# Changing an antibody's contacts with a recombinase catalytic domain

This antibody Fv covers a helix and the neighbouring loops of a resolvase/invertase-type recombinase catalytic domain from Streptomyces sp. NBS 14/10. The surface mixes exposed aromatic and aliphatic side chains with charged ones. Nothing here is measured: the structures are models, and each effect on binding is a computational judgement of the modelled interface.

Target sequence: MSLGRTYQVDRYGIYERLSRVTEASTSIERQDEACRVEVRRRNGRVVGVWTDEGVSGAKPPLERPGMRELLDHVMGMDALMVWKIDRIARSFLGFAEIVKKLDDHNVALISATEPVDMSGPTGR

Starting Fv, heavy and light chains: VH: EVQLVESGGGLIQPGGSLRLSCSASEFNFYIQWMTWVRQAPGKGLEWVSIIATPSLQNYADSVKGRFSISRDDSRNTLYLQMNSLRAEDTAVYYCARLVIEVNPRNPYSTKLIWGQGTMVTVSS VL: QSALTQPPSASGSPGQSVTISCTGTRSDIGGSIGVSWYQQHPGKAPKLIISEDNKRPSGVPARFSGSKSGNRASLTVSGLQTEDEADYYCSSLDFELDRLVFGTGTKVTVL

Predicted complex (target, then binder):
């Protein structure tokens, strides 16, 4: 275990989104479980969970109630965990917008299922 | 300064396959979206494909279903798998890093940092 | 495939100014998406000369400037020099199609 890296990211927010009640690929419960397992593997603690049900990934992230509330709490987290990046956005602009806001507050973006970790040397 | 080096180009018959590689020499983890852009002899620039994550990628209509973009961040390498090649795919293929900049005046802007290109010739 | 419209050529004598237009739509240049400009000499890779509509990267001469109004962007080369003879491309992101778009290209000739 490398000294320092695991101690920089302790407080995890979780964001969950389901486009339709009938979205069969995953459920909110499945997303939540996967995210919590990954947070535990990283020796972190969950400080909040924000959910948007019935909300399309094409809808601008700042127009989603759950995402808006999450962004009001970014000061209390070191990282945001999602099941897959497409839970955040399915467009380049939506993704870039959220990444910028997280980066402004030194919040890493992590996917429980994809090899994406934006906790690197982005201004830290 | 990021340097990008493409390889894997060459002469291939129609219907054949090639895999292009792009190695990055310096890698700062700021939104590291990678893209392929091609230029047929004597013609203009044509966007081919872009990738941010395994679940956030897109393709030009002319290559959709035939080309596949991927990345290996542990090796700082971007790939373009090209299948079912046609004569009209003949071009210099550039790898480029796409930087998305967010600012108060224009919330989103893009800029490309280019490699030097690798030539693909599809001829019977 | 949508492309941004540029004049195919432009020319000027050394010391004069040349302005290249780049016309798009509300889903790319006309939106909140910044425009970039690339210079390409024969046999070379394109090089970024303007980003965010009007920003010059370090090392780009001050004689290059950019602007945007509505669906139209412009690149101006003032004090034209012989090394400015090249092809120039504008680029933006089409936010409805979620794609990069390039202009058709303008060949600048120094007389």
């Amino acid at each position: 275990m490398s000294l320092g890296r695991t101690y920089q990211v302790d407080r995890y927010g979780i964001y969950e989104r389901l486009s339709r009640v009938t979205e069969a690929s995953t459920s909110i419960e499945r997303q939540d479980e996967a995210c919590r397992v990954e947070v535990r593997r990283r020796n972190g603690r969950v400080v909040g969970v924000w959910t948007d049900e019935g909300v399309s990934g094409a809808k601008p992230p700042l127009e989603r109630p759950g995402m808006r509330e999450l962004l009001d709490h970014v000061m209390g987290m070191d990282a945001l965990m999602v099941w897959k990046i497409d839970r955040i956005a399915r467009s380049f602009l939506g993704f870039a917008e959220i990444v910028k806001k997280l980066d402004d507050h030194n919040v890493a973006l992590i996917s429980a299922t994809e090899p994406v970790d934006m906790s690197g040397p982005t201004g830290r | 300064e990021v340097q990008l080096v493409e390889s894997g180009g060459g002469l291939i018959q129609p219907g054949g396959s090639l895999r292009l590689s792009c190695s990055a020499s310096e890698f700062n983890f700021y939104i590291q979206w990678m893209t392929w852009v091609r230029q047929a002899p004597g013609k203009g620039l044509e966007w081919v494909s872009i990738i941010a994550t395994p679940s956030l990628q897109n393709y030009a209509d002319s290559v959709k279903g035939r080309f596949s973009i991927s990345r290996d961040d542990s090796r700082n390498t971007l790939y373009l798998q090209m299948n079912s090649l046609r004569a009209e795919d003949t071009a210099v293929y550039y790898c480029a890093r796409l930087v998305i900049e967010v600012n108060p005046r224009n919330p989103y802007s893009t800029k490309l940092i280019w490699g030097q290109g690798t030539m693909v010739t599809v001829s019977s | 495939q949508s492309a941004l419209t540029q004049p195919p050529s432009a020319s000027g004598s050394p010391g004069q100014s040349v302005t290249i237009s780049c016309t798009g739509t509300r889903s790319d240049i006309g939106g909140s998406i910044g425009v970039s400009w690339y210079q390409q000499h024969p046999g070379k890779a394109p090089k970024l000369i303007i980003s965010e509509d009007n920003k010059r990267p370090s090392g780009v001469p001050a004689r290059f400037s950019g602007s945007k109004s509505g669906n139209r962007a412009s690149l101006t080369v003032s004090g034209l020099q012989t090394e400015d003879e090249a092809d120039y491309y504008c680029s933006s992101l089409d936010f409805e199609l979620d794609r990069l778009v390039f202009g058709t290209g303008t060949k600048v000739t120094v007389l």

Numbering runs sequentially along each chain, with no antibody numbering scheme. Each mutant is built on, and compared with, the best design so far, which I call the baseline.

## The helix face and its flanking loops

Heavy Val102Asp makes computed binding go down, so valine stays. In CDR-H3 it rests against target Lys100, and an aspartate might seem a natural partner for that charge. However, the mutant has no reliably modelled pose. Much of a lysine side chain is hydrocarbon, so a nonpolar neighbour may suit it better than a carboxylate that is costly to strip of water.

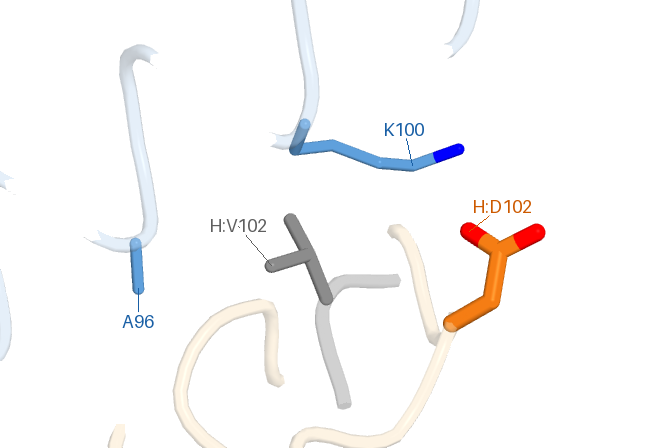
Heavy Val102Asp overlaid on the baseline pose near target Ala96 and Lys100, with the old side chain gray, the new one orange and target residues blue. Dashes in these pictures mark polar contacts in a single prediction; the description keeps to bonds found in a majority of the models.

With heavy Ser55Thr, computed binding drops and the baseline stands. This CDR-H2 serine hydrogen-bonds to target Glu114. Threonine keeps the hydroxyl, but the model cannot place the mutant with confidence. Perhaps the added methyl crowds the site or turns the hydroxyl away.

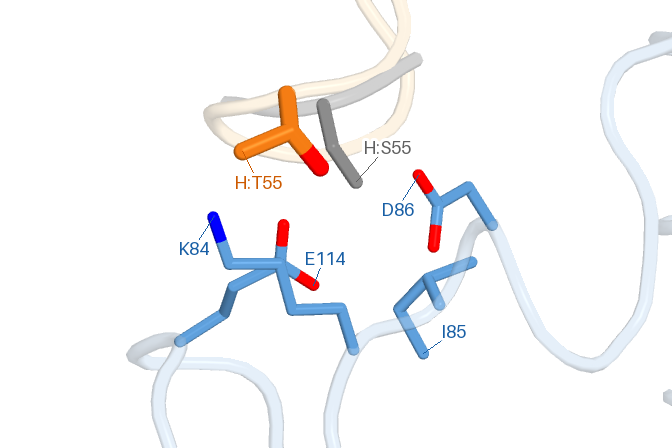
Heavy Ser55Thr overlaid on the baseline pose beside target Lys84, Ile85, Asp86 and Glu114.

Heavy Trp33Ile together with light Ser32Lys sends computed binding sharply up, and the pair becomes the baseline. The CDR-H1 isoleucine touches target Phe92 and Phe95 just as tryptophan does, while heavy Leu56 picks up target Ser91. Neither serine nor lysine at light 32 makes a consistent contact here. A smaller hydrophobe may let the phenylalanines settle closer, but the two changes cannot be credited separately.

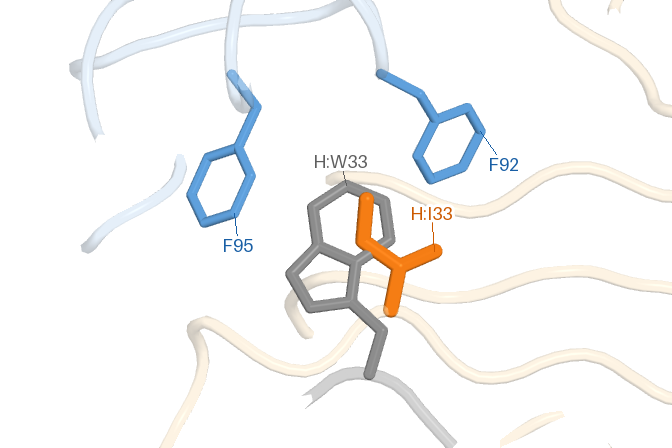
Heavy Trp33Ile against target Phe92 and Phe95.

Pairing heavy Ile51Met with heavy Leu56Met leaves computed binding about level, and neither is kept. Heavy 51 only grazes target Phe92 with either side chain. At heavy 56, methionine trades target Arg90 for Ile85 while holding Ser91, Phe92 and Phe95. Heavy Tyr30 and Ser55 gain hydrogen bonds, and heavy Thr53 loses target Phe95. It looks like an even exchange that leaves the aromatic patch covered.

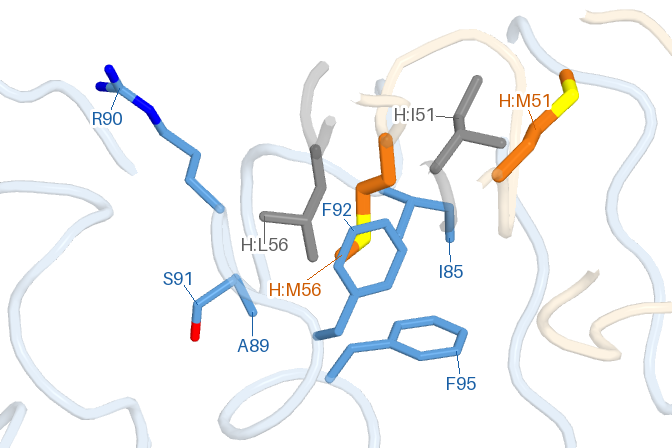
Heavy Leu56Met and Ile51Met near target Ile85, Arg90, Ser91, Phe92 and Phe95.

## CDR-L3 and the start of the helix

Computed binding goes up with light Phe95Leu plus light Asp98Asn, and both carry forward. In the outgoing baseline, light Phe95 has no consistent contact, whereas leucine meets target Leu93. Light Asn98 keeps the aspartate's packing on target Ser91 and Phe92 and its hydrogen bond to the Phe92 backbone, then adds a bond to the Arg90 backbone. An amide can donate as well as accept hydrogen bonds, which plausibly suits exposed backbone. Heavy Ser55 also gains bonds to target Glu114 and the Ile85 backbone, so the benefit may be spread out.

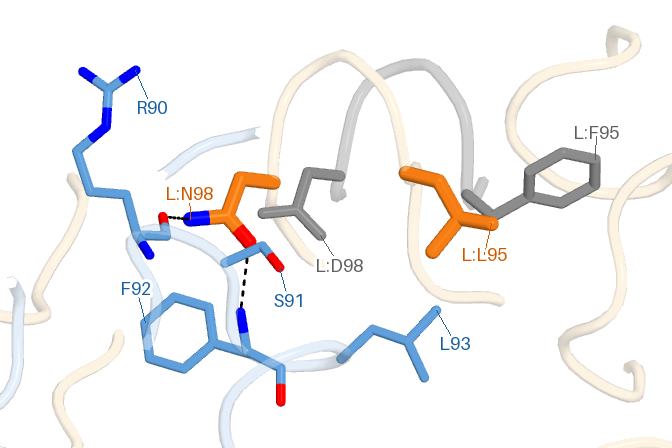
Light Asp98Asn and Phe95Leu beside target Arg90, Ser91, Phe92 and Leu93.

Light Leu95Tyr hardly moves computed binding, so leucine remains. Tyrosine only brushes target Leu93, where leucine sits against it. That this costs so little suggests the contact is a minor one.

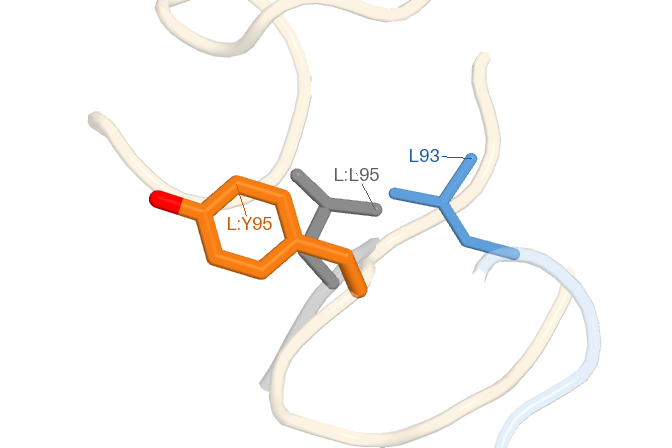
Light Leu95Tyr next to target Leu93.

Combining heavy Leu56Met and light Leu95Glu also gives roughly unchanged computed binding, and the baseline holds. Methionine again swaps target Arg90 for Ile85. Glutamate still reaches target Leu93, and light Lys32 joins it there. Heavy Ile33 and Ala52 lose target Phe95, and heavy Ser55 loses its bond to the Ile85 backbone. Light 95 appears to accept quite different chemistry.

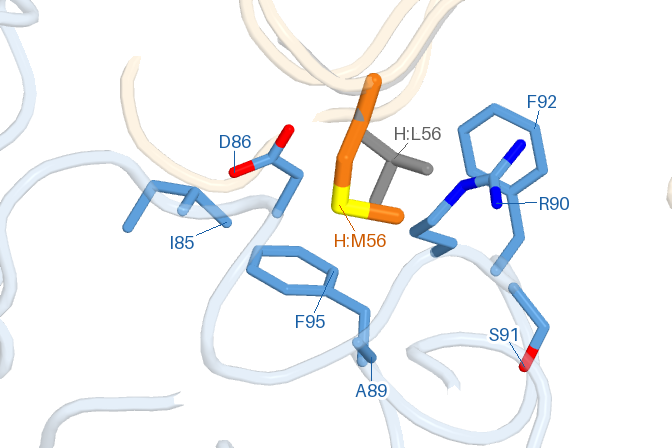
Heavy Leu56Met among target Ile85, Arg90, Ser91, Phe92 and Phe95.

## The heavy-chain loops and the rim

Heavy Leu56Gln lowers computed binding and is dropped. Glutamine touches target Ile85 and Phe95 and hydrogen-bonds to the Ala89 backbone, but gives up Arg90, Ser91 and Phe92. Heavy Ile33, Ala52 and Ser55 suffer the same losses as in the previous mutant, so those alone are unlikely to be the cause. More telling is that leucine and methionine both cover target Phe92. A polar amide is probably a poor substitute beside that ring.

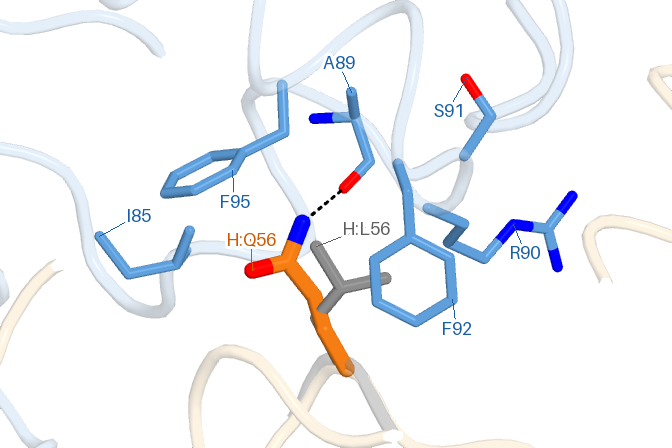
Heavy Leu56Gln near target Ile85, Ala89, Phe92 and Phe95.

For heavy Asn28Phe, computed binding stays about where it is, and the change is not adopted. The asparagine's hydrogen bond to the backbone of target Thr122 disappears, and the new ring finds no lasting partner. Neighbouring heavy Phe29 moves against Thr122, which may compensate.

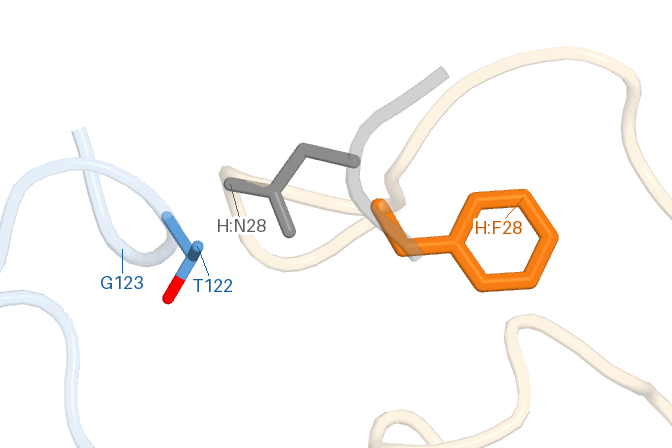
Heavy Asn28Phe by target Thr122 and Gly123.

Heavy Ser55Ile with heavy Tyr108Leu takes computed binding down, so both are discarded. In this baseline, Ser55 hydrogen-bonds to target Glu114 and the backbones of Ile85 and Asp86; isoleucine merely leans on Ile85 and Asp86. In CDR-H3, leucine keeps target Leu93 but loses the tyrosine's packing and hydrogen bond with Glu97. The pose shifts, breaking the salt bridge from light Lys32 to target Glu97 and the heavy-chain contacts with target Pro115 and Val116. Removing either hydroxyl could be responsible.

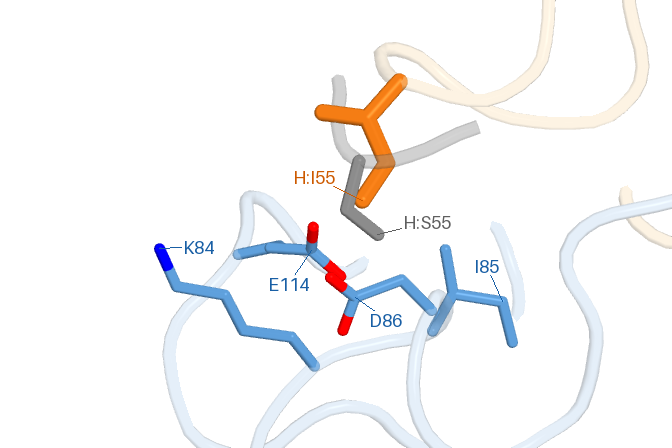
Heavy Ser55Ile beside target Lys84, Ile85, Asp86 and Glu114.

Heavy Thr53Val and heavy Gln57Ile together make little difference to computed binding, and the baseline is unchanged. Valine lacks the threonine's hydrogen bond to target Glu114, but keeps Ile85 and Val116 and adds Phe95. Heavy 57 scarcely reaches target Phe92 either way, and heavy Ser55 loses its bond to the Ile85 backbone. Extra nonpolar contact may offset the polar losses.

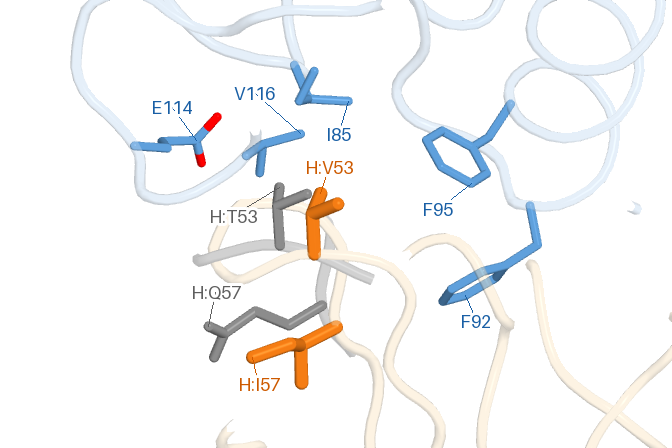
Heavy Thr53Val and Gln57Ile with target Ile85, Phe92, Phe95, Glu114 and Val116.

## Around target Phe92 and Glu114

Computed binding falls steeply with heavy Ile50Val plus light Asn98Leu, and neither is retained. The shorter valine no longer holds contact with target Phe92. Leucine still touches that ring, but loses Ser91 and cannot make the asparagine's bonds to the Arg90 and Phe92 backbones. The Fv adopts a different pose. Both changes weaken the hold on Phe92, a likely explanation, though their shares are unknown.

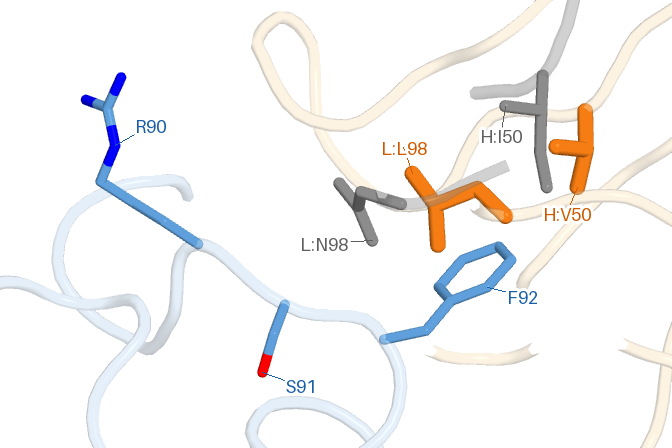
Light Asn98Leu and heavy Ile50Val around target Arg90, Ser91 and Phe92.

Heavy Thr53Pro with light Ile33Ser brings a large fall in computed binding, leaving the baseline in place. Proline touches target Phe95 but loses Ile85, Val116 and the bond to Glu114. Heavy Pro54 moves from target Pro115 to Ile85, and heavy Ser55 loses its bonds to the Ile85 and Asp86 backbones. Consecutive prolines may distort CDR-H2. Meanwhile, the light-chain serine gives up the isoleucine's contact with target Leu93, so either change could matter.

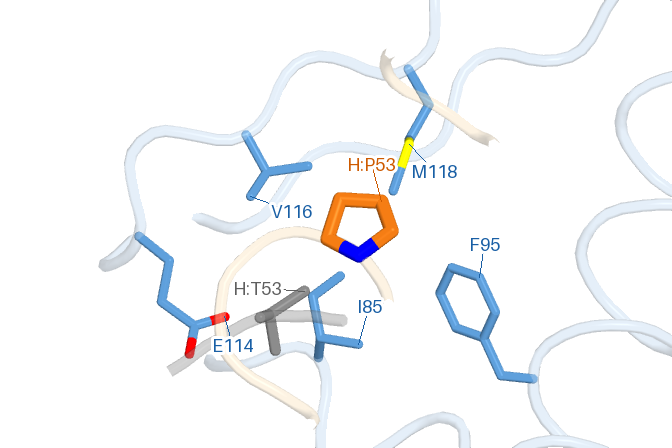
Heavy Thr53Pro near target Ile85, Phe95, Glu114 and Val116.

Heavy Thr53Ser raises computed binding and becomes the new baseline. Serine keeps target Ile85 and the hydrogen bond to Glu114 while releasing Val116, and heavy Leu56 now reaches Ile85 too. Since threonine and the similarly branched valine fare about alike, removing the branch may give the loop room to seat better.

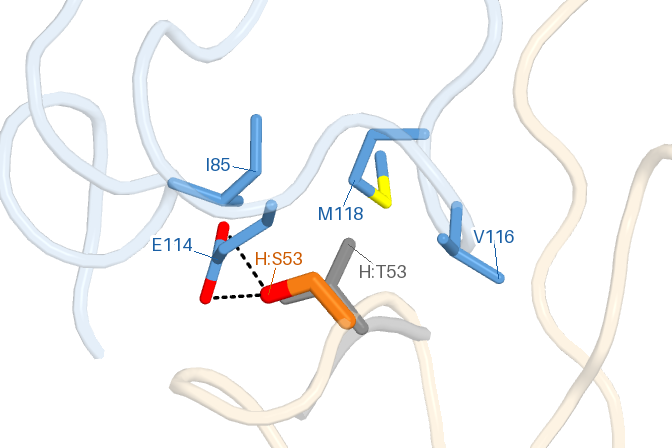
Heavy Thr53Ser beside target Ile85, Glu114 and Val116.

With heavy Tyr30Asn and heavy Ser55Gly, computed binding goes down, and the baseline is kept. The tyrosine hydrogen-bonds to target Asp103 and lies against Asp103 and Arg124, whereas asparagine touches Met118 instead. Glycine retains only its backbone bond to target Glu114, and heavy Ser53 loses its own bond to that glutamate. The thinner polar network probably hurts, but the two changes are not separated.

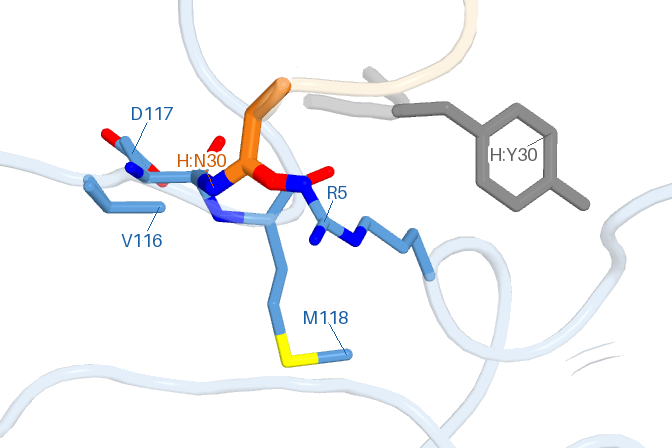
Heavy Tyr30Asn, with the baseline binder overlaid on the mutant's pose, near target Val116, Asp117 and Met118.

## The interface as a whole

The best design carries heavy Trp33Ile and Thr53Ser with light Ser32Lys, Phe95Leu and Asp98Asn. Its computed binding is far above that of the starting Fv, and its interface is modelled with confidence.

Final Fv: VH: EVQLVESGGGLIQPGGSLRLSCSASEFNFYIQIMTWVRQAPGKGLEWVSIIASPSLQNYADSVKGRFSISRDDSRNTLYLQMNSLRAEDTAVYYCARLVIEVNPRNPYSTKLIWGQGTMVTVSS VL: QSALTQPPSASGSPGQSVTISCTGTRSDIGGKIGVSWYQQHPGKAPKLIISEDNKRPSGVPARFSGSKSGNRASLTVSGLQTEDEADYYCSSLDLELNRLVFGTGTKVTVL

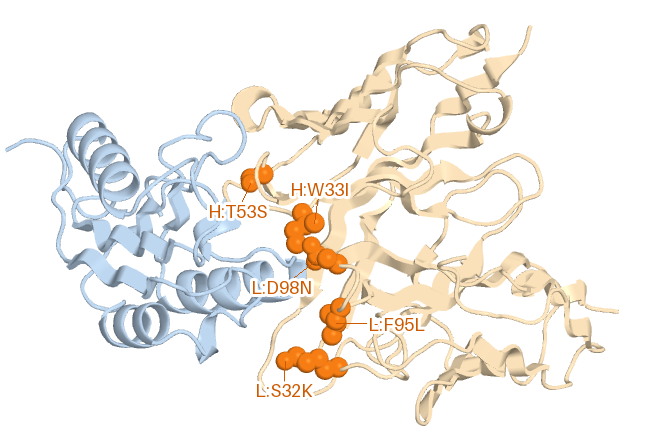
The final complex, with the target pale blue, the binder pale orange and side chains that differ from the start as orange spheres.

The predictions favor aliphatic cover over target Phe92 and Phe95, supplied by isoleucine at heavy 33 and 50 and leucine or methionine at heavy 56. Along the helix, they favor nonpolar heavy Val102 against target Lys100, with light Ile33 and heavy Tyr108 on Leu93 and light Lys32 opposite Glu97, although those last three are never tested alone.

Around this core, the favored side chains can hydrogen-bond: small serines at heavy 53 and 55 for target Glu114 and the Ile85–Asp86 backbone, asparagine at light 98 for the Arg90 and Phe92 backbones, and tyrosine at heavy 30 for Asp103. Heavy 28, 51 and 57 and light 95 look tolerant.

The clearest things to avoid, by these predictions, are aspartate at heavy 102, glutamine at heavy 56 and even a modest enlargement of heavy Ser55. Paired changes also caution against proline at heavy 53 and against loosening the hold on target Phe92.